# Fitting a nanobody to PTS galactitol transporter subunit IIB

The surface that this nanobody covers on PTS galactitol transporter subunit IIB is made of strands, neighbouring helices and the loops around them. It offers both nonpolar side chains and exposed backbone.

Target sequence: MAKKRVLVACGTSIATATHAANSVQDLAKDAGIEIETAQCKAAEIHGKIQTYSPHVIIAMTPVPDDLGVPTFNGVAFLSGIGLDQLKADILEELKKE

Starting nanobody: QVQLQESGGGLVQAGGSLRLSCAASGYTGTFDIMGWYRQAPGKEREFVAAIDVGGRTGYADSVKGRFTISRDNAKNTVYLQMNSLKPEDTAVYYCAAQRGYSLIADMYWGQGTQVTVSS

The two are predicted to dock like this:
């Protein structure tokens, strides 16, 4: 299985993006999947997509919904609401070829 | 097609209270998650509170104990009771509704209502 690249987009709070990135790394590790993570500000997302070529985006603040990459609402990492389902859906995407 | 309309914003003195409402139209199902976000001038939109269809709630640390989110599933309406308001609560408040739990494409946003808290 090829190593997947996950991009976390943040607003003004780097700490929330780091928390989400760590949560995705832990989720992948528990499933035996090796991934890379990177972070960017939401305003830089188009440029970062071009240079990083992510397989999955986790948005901690609103981003466009037409980025051409599966894009998840990461707010559940902060709110706890729907967190189990978000994790399952991210993991399912990471398992795709 | 899906429209979210916030109401209840306004100007209030510090220590006061406001109740926001947001009604969804153009959708016949029940949203899995409804919530509130806010955006102060020059800042990014931040999470405030969320509630699922079963009534479980989550809050940002900055509002815990002062704000209460609730919903009426039959009316596709979410509420935010804001007590003990502070000048730092000043922002445009946005209603959000989500089908499913995961994808950005399944989220819907209102146009926002201004809340201004004077000292």
């Amino acid at each position: 299985m090829a190593k997947k690249r996950v991009l976390v987009a943040c607003g003004t709070s780097i700490a929330t993006a780091t928390h989400a990135a760590n949560s995705v790394q832990d989720l992948a590790k528990d499933a035996g999947i090796e991934i890379e993570t990177a972070q960017c500000k939401a305003a830089e997302i188009h440029g970062k997509i071009q240079t990083y070529s992510p397989h999955v985006i986790i948005a901690m603040t609103p981003v466009p919904d037409d980025l051409g990459v599966p894009t998840f609402n990461g707010v559940a990492f902060l709110s706890g609401i729907g967190l189990d389902q978000l994790k399952a859906d991210i993991l399912e995407e990471l398992k795709k070829e | 097609q899906v429209q979210l309309q916030e109401s209840g914003g306004g100007l209030v003195q510090a220590g006061g209270s406001l109740r926001l409402s947001c009604a969804a139209s153009g959708y016949t199902g029940t949203f899995d998650i409804m919530g509130w976000y806010r955006q102060a001038p020059g800042k990014e939109r931040e999470f405030v509170a969320a509630i699922d269809v079963g009534g479980r709630t989550g809050y940002a640390d900055s509002v815990k104990g002062r704000f209460t989110i609730s919903r009426d599933n039959a009316k596709n309406t979410v509420y935010l009771q804001m007590n003990s308001l502070k000048p730092e609560d000043t922002a445009v408040y946005y209603c959000a509704a989500q089908r499913g739990y995961s994808l950005i494409a399944d989220m819907y946003w209102g146009q926002g209502t201004q809340v201004t808290v004077s000292s």

All structures and effects on binding here are computational predictions, not measurements. Residues are numbered sequentially along each chain, not by an antibody scheme, and substitutions are always in the binder.

## 1. Y101H/I104N

In CDR3, Tyr101 touches target Gly82 and Gln85. Binder Ile104 contacts target Ala59, Asp65 and Thr71 through Asn73, pairing backbones with Thr71. Does Y101H/I104N enhance binding?

No, predicted binding is essentially unaltered, and the start remains the running best. His101 keeps only target Gln85, while Asn104 retains the Thr71 pairing and hydrogen-bonds to the backbone of target Val63. That bond may offset the lost packing.

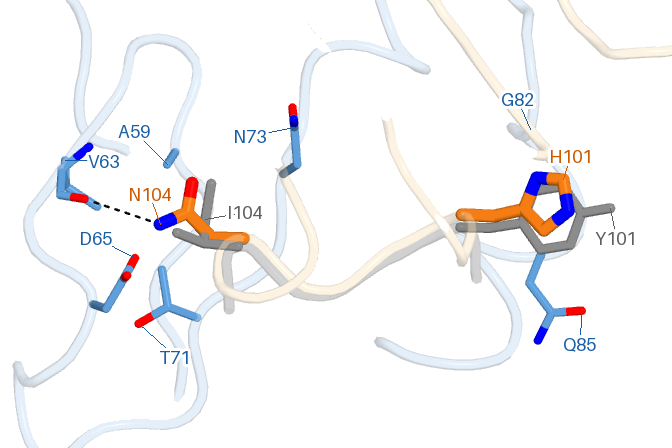
Y101H/I104N near target Val63, Thr71, Gly82 and Gln85, with old side chains gray, new ones orange and target residues blue. In every panel, a dashed line is a polar contact in that particular model; a bond that most other predictions lack is treated as absent in the text.

## 2. I104W

I104W puts a large aromatic in place of the isoleucine lying along target Thr71 through Asn73. How does this design bind compared with the running best?

It is predicted to bind more tightly and becomes the running best. Trp104 gives up the Thr71 pairing but rests against target Ala59 through Pro62, Asn73 and Val75, hydrogen-bonding to the backbone of Ala59 and Thr61. The indole probably suits this site because it combines a broad nonpolar face with a hydrogen-bond donor.

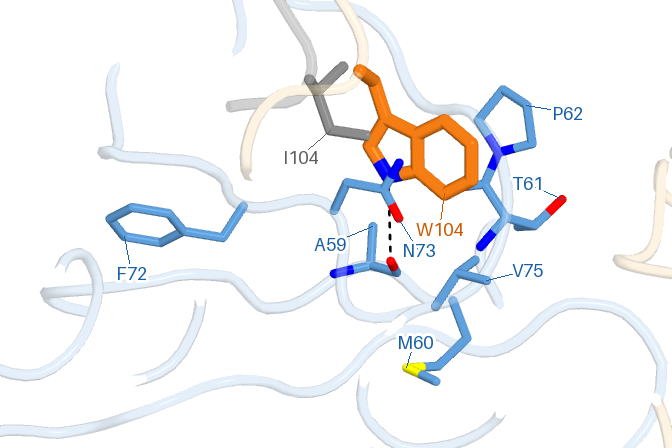
I104W beside target Ala59, Met60, Thr61, Pro62, Asn73 and Val75.

## 3. L103W/W104I/D106N

Binder Leu103 grazes target Thr71 through Asn73, Trp104 holds the target's Ala59–Pro62 stretch, and Asp106 has no stable partner. Does L103W/W104I/D106N raise, lower or preserve binding?

It preserves predicted binding, and the running best stands. Trp103 meets target Pro70 and Phe72, Ile104 pairs with target Thr71 again, and Asn106 stays free. Since isoleucine alone is the poorer residue at 104, the other substitutions may compensate, although neither is isolated.

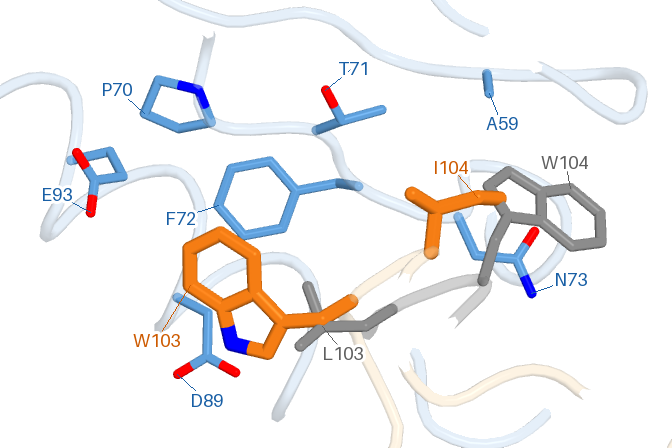
L103W/W104I near target Ala59, Pro70, Thr71 and Phe72.

## 4. W104P

Binder Trp104 hydrogen-bonds to target Ala59 and Thr61. With W104P, would the binder hold on more firmly?

No, less firmly in the prediction, so tryptophan stays. Pro104 touches only target Thr71 through Asn73. Proline has no hydrogen-bond donor and is probably too compact to cover the indole's site.

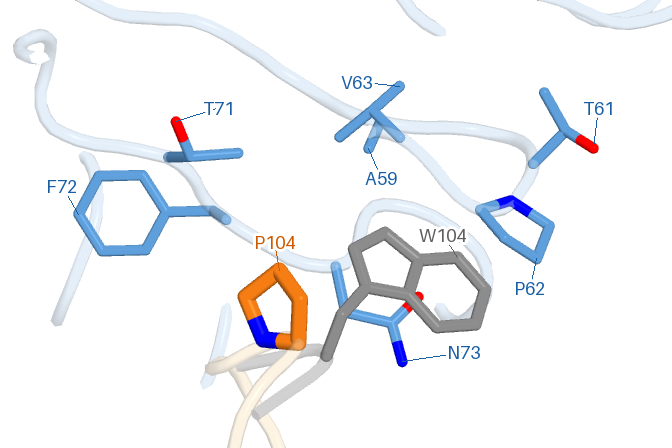
W104P with target Ala59, Thr61, Thr71 and Asn73.

## 5. W104G

W104G removes the side chain that spans target Ala59 through Pro62, Asn73 and Val75. Would binding suffer?

Yes, predicted binding suffers greatly, and the design is dropped. Gly104 makes no lasting contact, and binder Ser102 loses its backbone bond to target Asn73. An empty site and a more flexible loop likely both contribute.

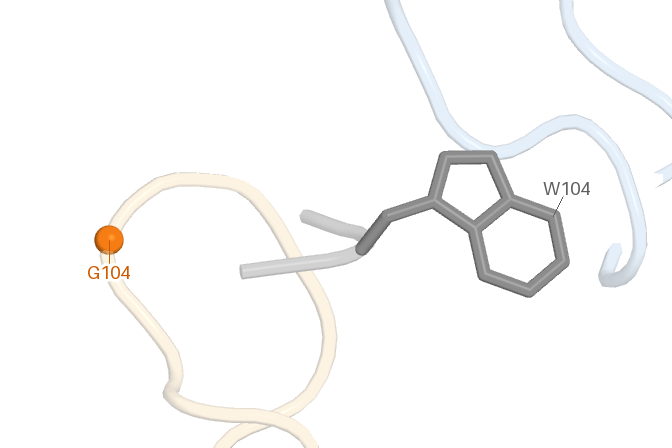
W104G, with the old binder laid onto the new pose and no target residue close enough to draw.

## 6. I51L/W104E

Ile51 in CDR2 skims target Ile81, while Trp104 covers the target's Ala59–Pro62 stretch. Is binding enhanced by I51L/W104E?

No, computed binding is diminished, and neither substitution is kept. Leu51 has no steady partner, and Glu104 holds only target Thr71, including a backbone bond. A carboxylate plausibly fits poorly among nonpolar groups and backbone carbonyls, though I51L may share the cost.

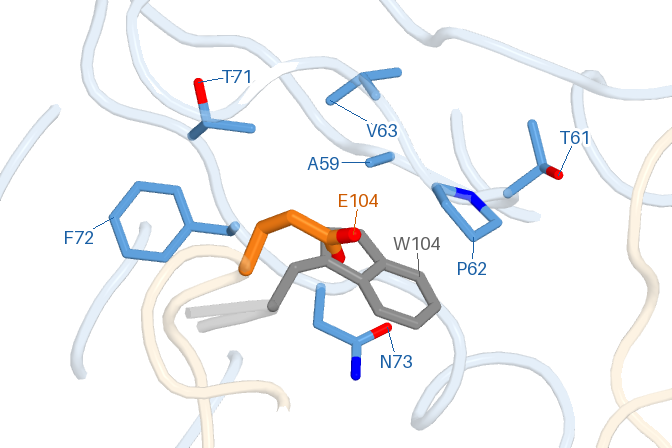
W104E near target Ala59, Thr61, Pro62 and Thr71.

## 7. T30I

Thr30 in CDR1 has no persistent target contact. How does the T30I design compare with the running best?

It is expected to bind about equally well and is not carried forward. Ile30 also stays off the target, so the added hydrophobic surface presumably has nothing to meet.

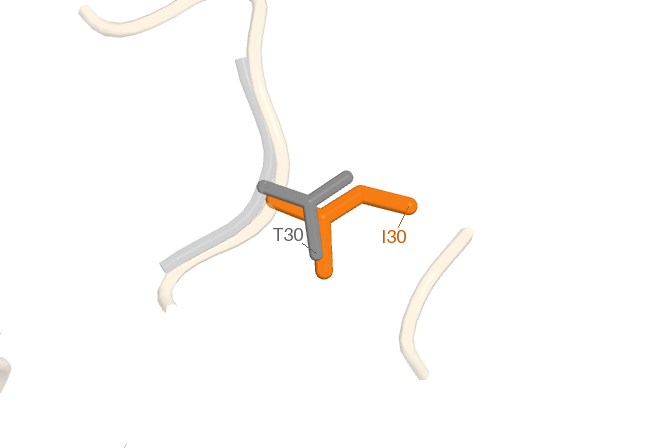
T30I, with no target residue close enough to draw.

## 8. I33L/Q98S

Ile33 in CDR1 leans on target Ile81, and Gln98 in CDR3 now only brushes target Asn73. Does I33L/Q98S raise, lower or preserve binding?

It raises predicted binding, and both substitutions join Trp104 in the running best. Leu33 still meets target Ile81, Ser98 has no stable contact, and binder Tyr101 trades target Gln85 for Ile81. A better fit around Ile81 is plausible, but neither substitution can be credited alone.

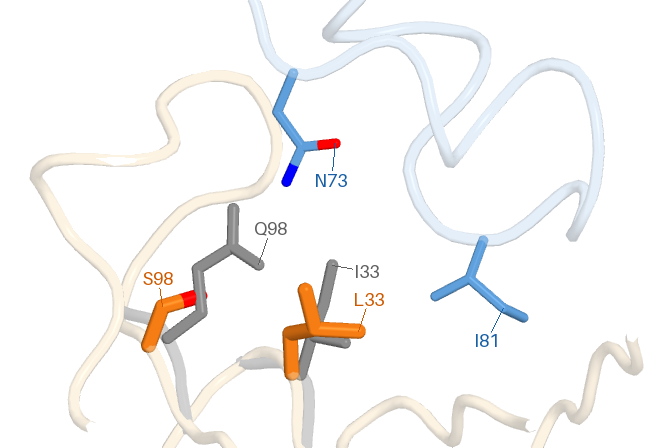
I33L/Q98S with target Asn73 and Ile81.

## 9. T57Y/G58F/Y101H

Thr57 and Gly58 in CDR2 lightly touch target Ser79 and Ile81, while binder Tyr101 lies against target Ile81 and Gly82. Would T57Y/G58F/Y101H give a firmer hold?

No, the modelled hold is far weaker, and the design is set aside. Phe58 reaches target Leu78 and Ser79, but Tyr57 only grazes Ile81 and His101 disengages. The binder's framework also loses contacts with target Thr12 and Ser79, suggesting that the added bulk shifts the nanobody.

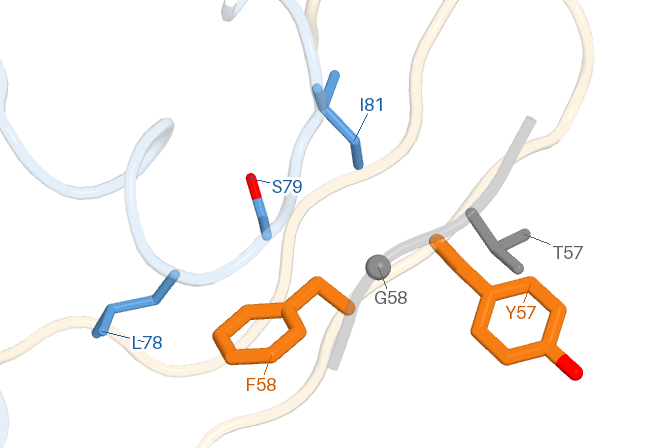
T57Y/G58F beside target Leu78, Ser79 and Ile81.

## 10. R56S/W104I

Arg56 in CDR2 scarcely reaches target Ile81, while Trp104 bonds to target Ala59 and Thr61. If R56S/W104I were made, would binding suffer?

Yes, predicted binding suffers badly, and the running best stands. Ser56 remains marginal, and Ile104 returns to the target strand around Thr71. Losing the indole's contacts is the likelier cause, though this pair does not separate the effects.

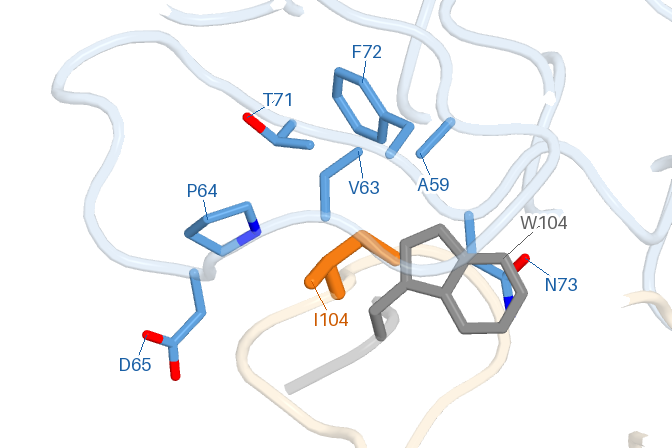
W104I near target Ala59, Asp65, Thr71 and Asn73.

## 11. L33T/W104T

Binder Leu33 contacts target Ile81, and Trp104 lies across the target's Ala59–Pro62 stretch. Does L33T/W104T enhance binding?

No, computed binding is greatly diminished, so neither is kept. Thr33 hardly reaches target Ile81, and Thr104 retains only target Asn73. The smaller, more polar side chains probably leave both patches underfilled.

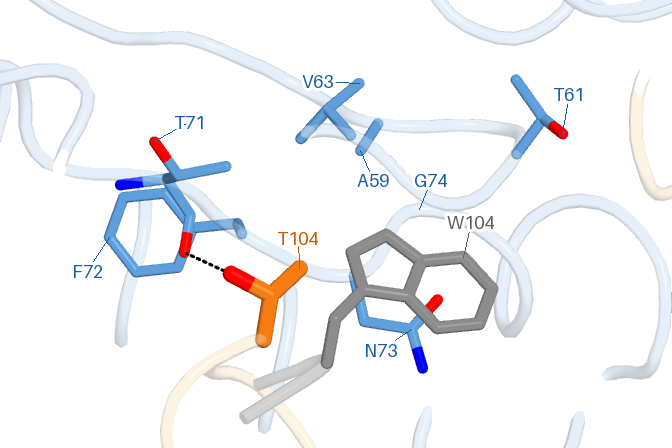
W104T with target Ala59, Thr61, Thr71 and Asn73.

## 12. W104I

W104I alone removes the indole beside target Ala59 and Thr61. How does this design bind relative to the running best?

It is predicted to bind far more weakly, and tryptophan stays. Ile104 regains its starting contacts, including the backbone bond to target Thr71, while binder Glu46 loses a hydrogen bond to target Thr12. Strand pairing apparently cannot replace the indole, and design 10's loss need not involve R56S.

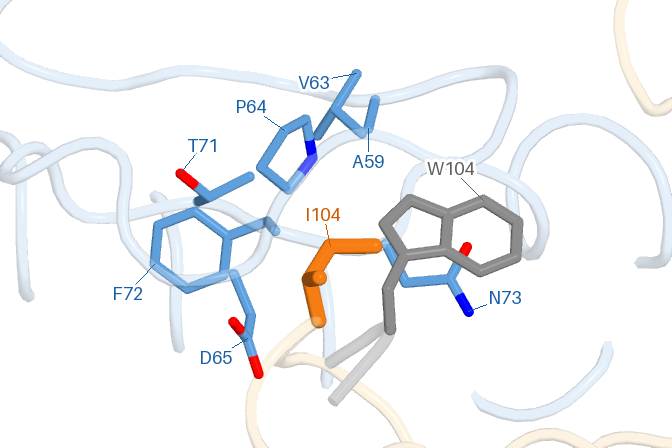
W104I beside target Ala59, Asp65, Thr71 and Phe72.

## 13. G54D/L103H/A105R

Gly54 in CDR2 has no steady target contact. In CDR3, Leu103 skims target Thr71 through Asn73, and Ala105 just reaches target Asp65. Does G54D/L103H/A105R raise, lower or preserve binding?

It raises predicted binding, and all three enter the running best. His103 settles against target Phe72 and Arg105 against target Asp65, while Asp54 stays free. Ring packing and charge attraction may help, although no salt bridge is seen and no substitution is isolated.

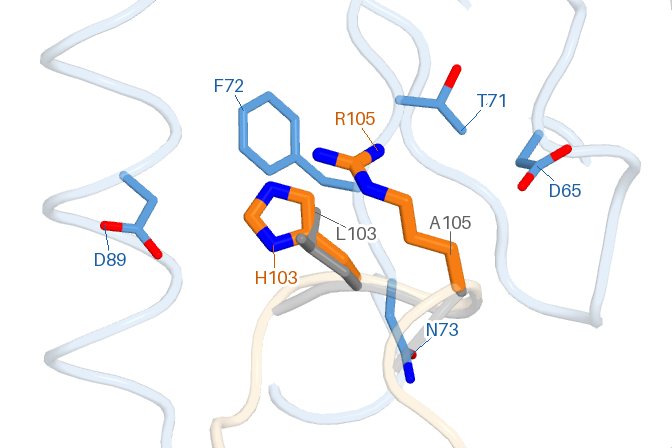
L103H/A105R near target Asp65, Phe72 and Asp89.

## 14. W104I

Trp104 still covers the target's Ala59–Pro62 stretch, now between new neighbours. Would W104I make this binder hold more firmly?

No, far less firmly by prediction, so it is not kept. Ile104 again pairs with target Thr71 and touches target Asp65, which binder Arg105 releases. Tryptophan may therefore also help position the adjoining loop.

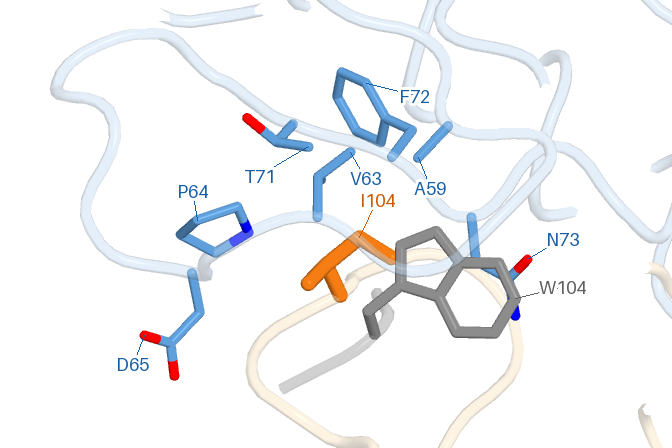
W104I with target Asp65, Thr71, Phe72 and Asn73.

## 15. H103L/W104N

Binder His103 rests on target Phe72, and Trp104 bonds to target Ala59 and Thr61. Would binding suffer with H103L/W104N?

Yes, modelled binding falls sharply, and the running best stands. Leu103 keeps target Phe72 and Asn104 bonds to the backbone of target Val63 and Thr71, but binder Arg105 leaves target Asp65. These hydrogen bonds seem insufficient without the indole's broad packing.

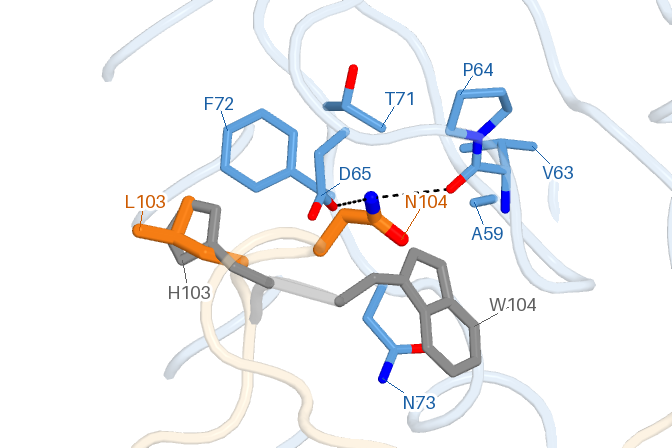
H103L/W104N near target Val63, Asp65, Thr71 and Phe72.

## 16. H103L/W104R

H103L/W104R replaces the same two rings, which lie against target Phe72 and Ala59 through Pro62. Is binding enhanced?

No, predicted binding is much diminished, and the design is dropped. Leu103 retains target Phe72. Arg104 forms a salt bridge with target Asp65 and bonds to the backbone of target Pro64, while binder Arg105 loses Asp65. The charge pair probably cannot repay vacating the indole's site.

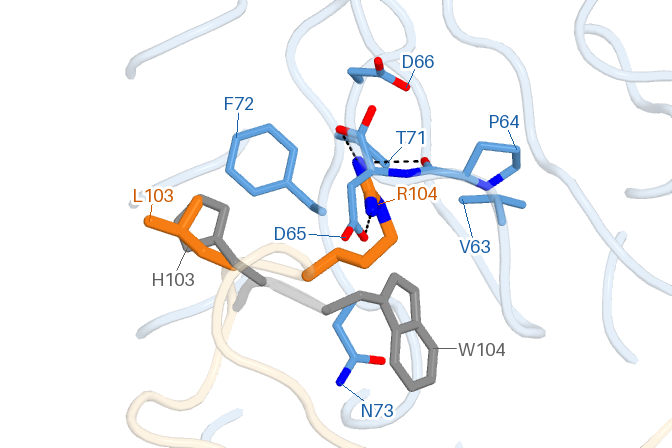
H103L/W104R beside target Pro64, Asp65, Thr71 and Phe72.

## 17. R56D/H103L/W104F

Binder Arg56 brushes target Ile81, His103 meets target Phe72, and Trp104 spans target Ala59 through Pro62, Asn73 and Val75. How does R56D/H103L/W104F compare with the running best?

It is expected to bind far more weakly and is not kept. Asp56 and Leu103 keep their predecessors' contacts. Phe104 occupies much of the indole's site but lacks its hydrogen bonds and misses target Met60 and Val75. An aromatic ring alone may be insufficient, though the accompanying substitutions cloud that inference.

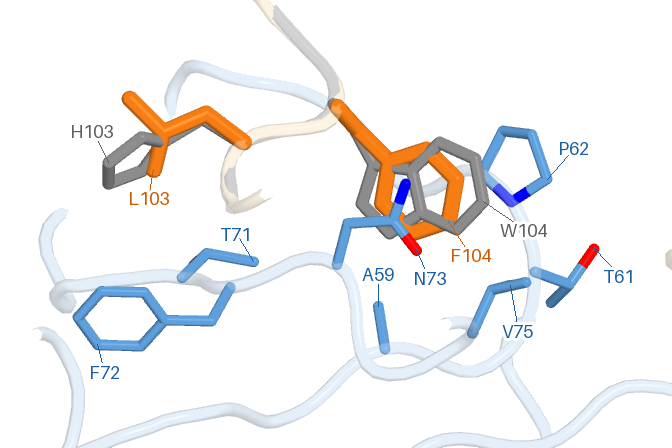
H103L/W104F with target Ala59, Thr61, Pro62, Phe72 and Val75.

## 18. G58S/Y101N/R105Y

Binder Gly58 skims target Ser79 and Ile81, Tyr101 covers target Ile81, Gly82 and Gln85, and Arg105 touches target Asp65. Does G58S/Y101N/R105Y raise, lower or preserve binding?

It lowers predicted binding greatly, leaving the running best unchanged. The modelled complex is too uncertain for contacts to explain the loss.

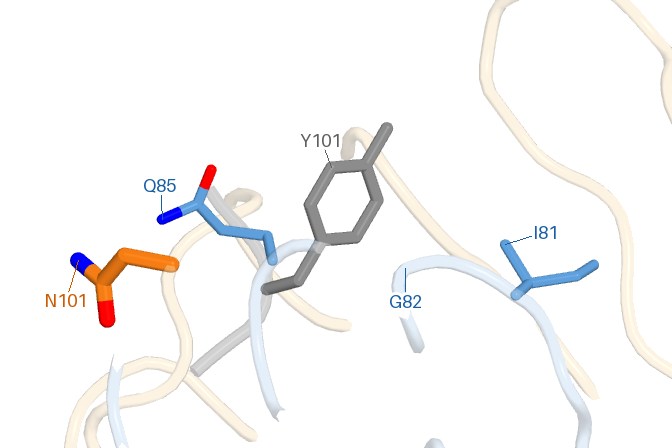
Y101N near target Ile81, Gly82 and Gln85.

## What this target wants

Design 13 is the best overall, carrying I33L/G54D/Q98S/L103H/I104W/A105R. It is predicted to bind far better than the start, with a confidently modelled interface.

Final sequence: QVQLQESGGGLVQAGGSLRLSCAASGYTGTFDLMGWYRQAPGKEREFVAAIDVDGRTGYADSVKGRFTISRDNAKNTVYLQMNSLKPEDTAVYYCAASRGYSHWRDMYWGQGTQVTVSS

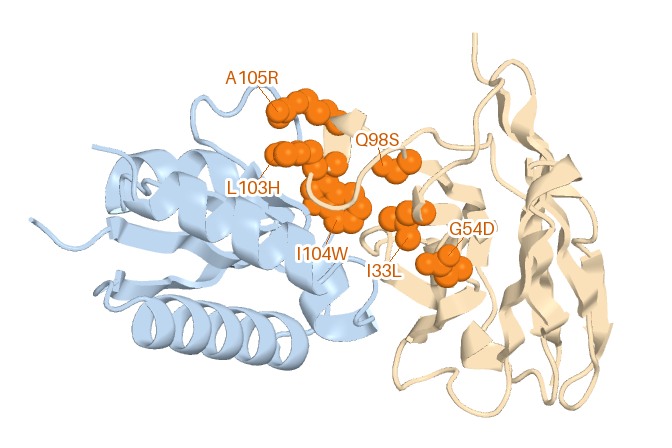
The final complex, with the target pale blue, the binder pale orange and side chains that differ from the start as orange spheres.

Above all, the predictions favor tryptophan at binder position 104, covering target Ala59 through Pro62, Asn73 and Val75 while hydrogen-bonding to backbone. Nearby, binder Ser102 bonds to target Asn73 and Asp89. Histidine at 103 against target Phe72 and arginine at 105 beside target Asp65 are favored as a group with Asp54.

Target Ile81 appears to suit nonpolar neighbours, supplied by binder Leu33 (favored together with Ser98), Ala50 and the Tyr101 ring. The framework completes the interface, with Phe47 on target Val75 and Ser79, and Arg45 and Trp109 on target Pro62.

The predictions argue against small, polar or charged replacements at 104, and phenylalanine shows no sign of sufficing. They also disfavor the combinations that enlarge Gly58 while replacing Tyr101, and they offer no reward for added hydrophobicity at position 30, off the interface.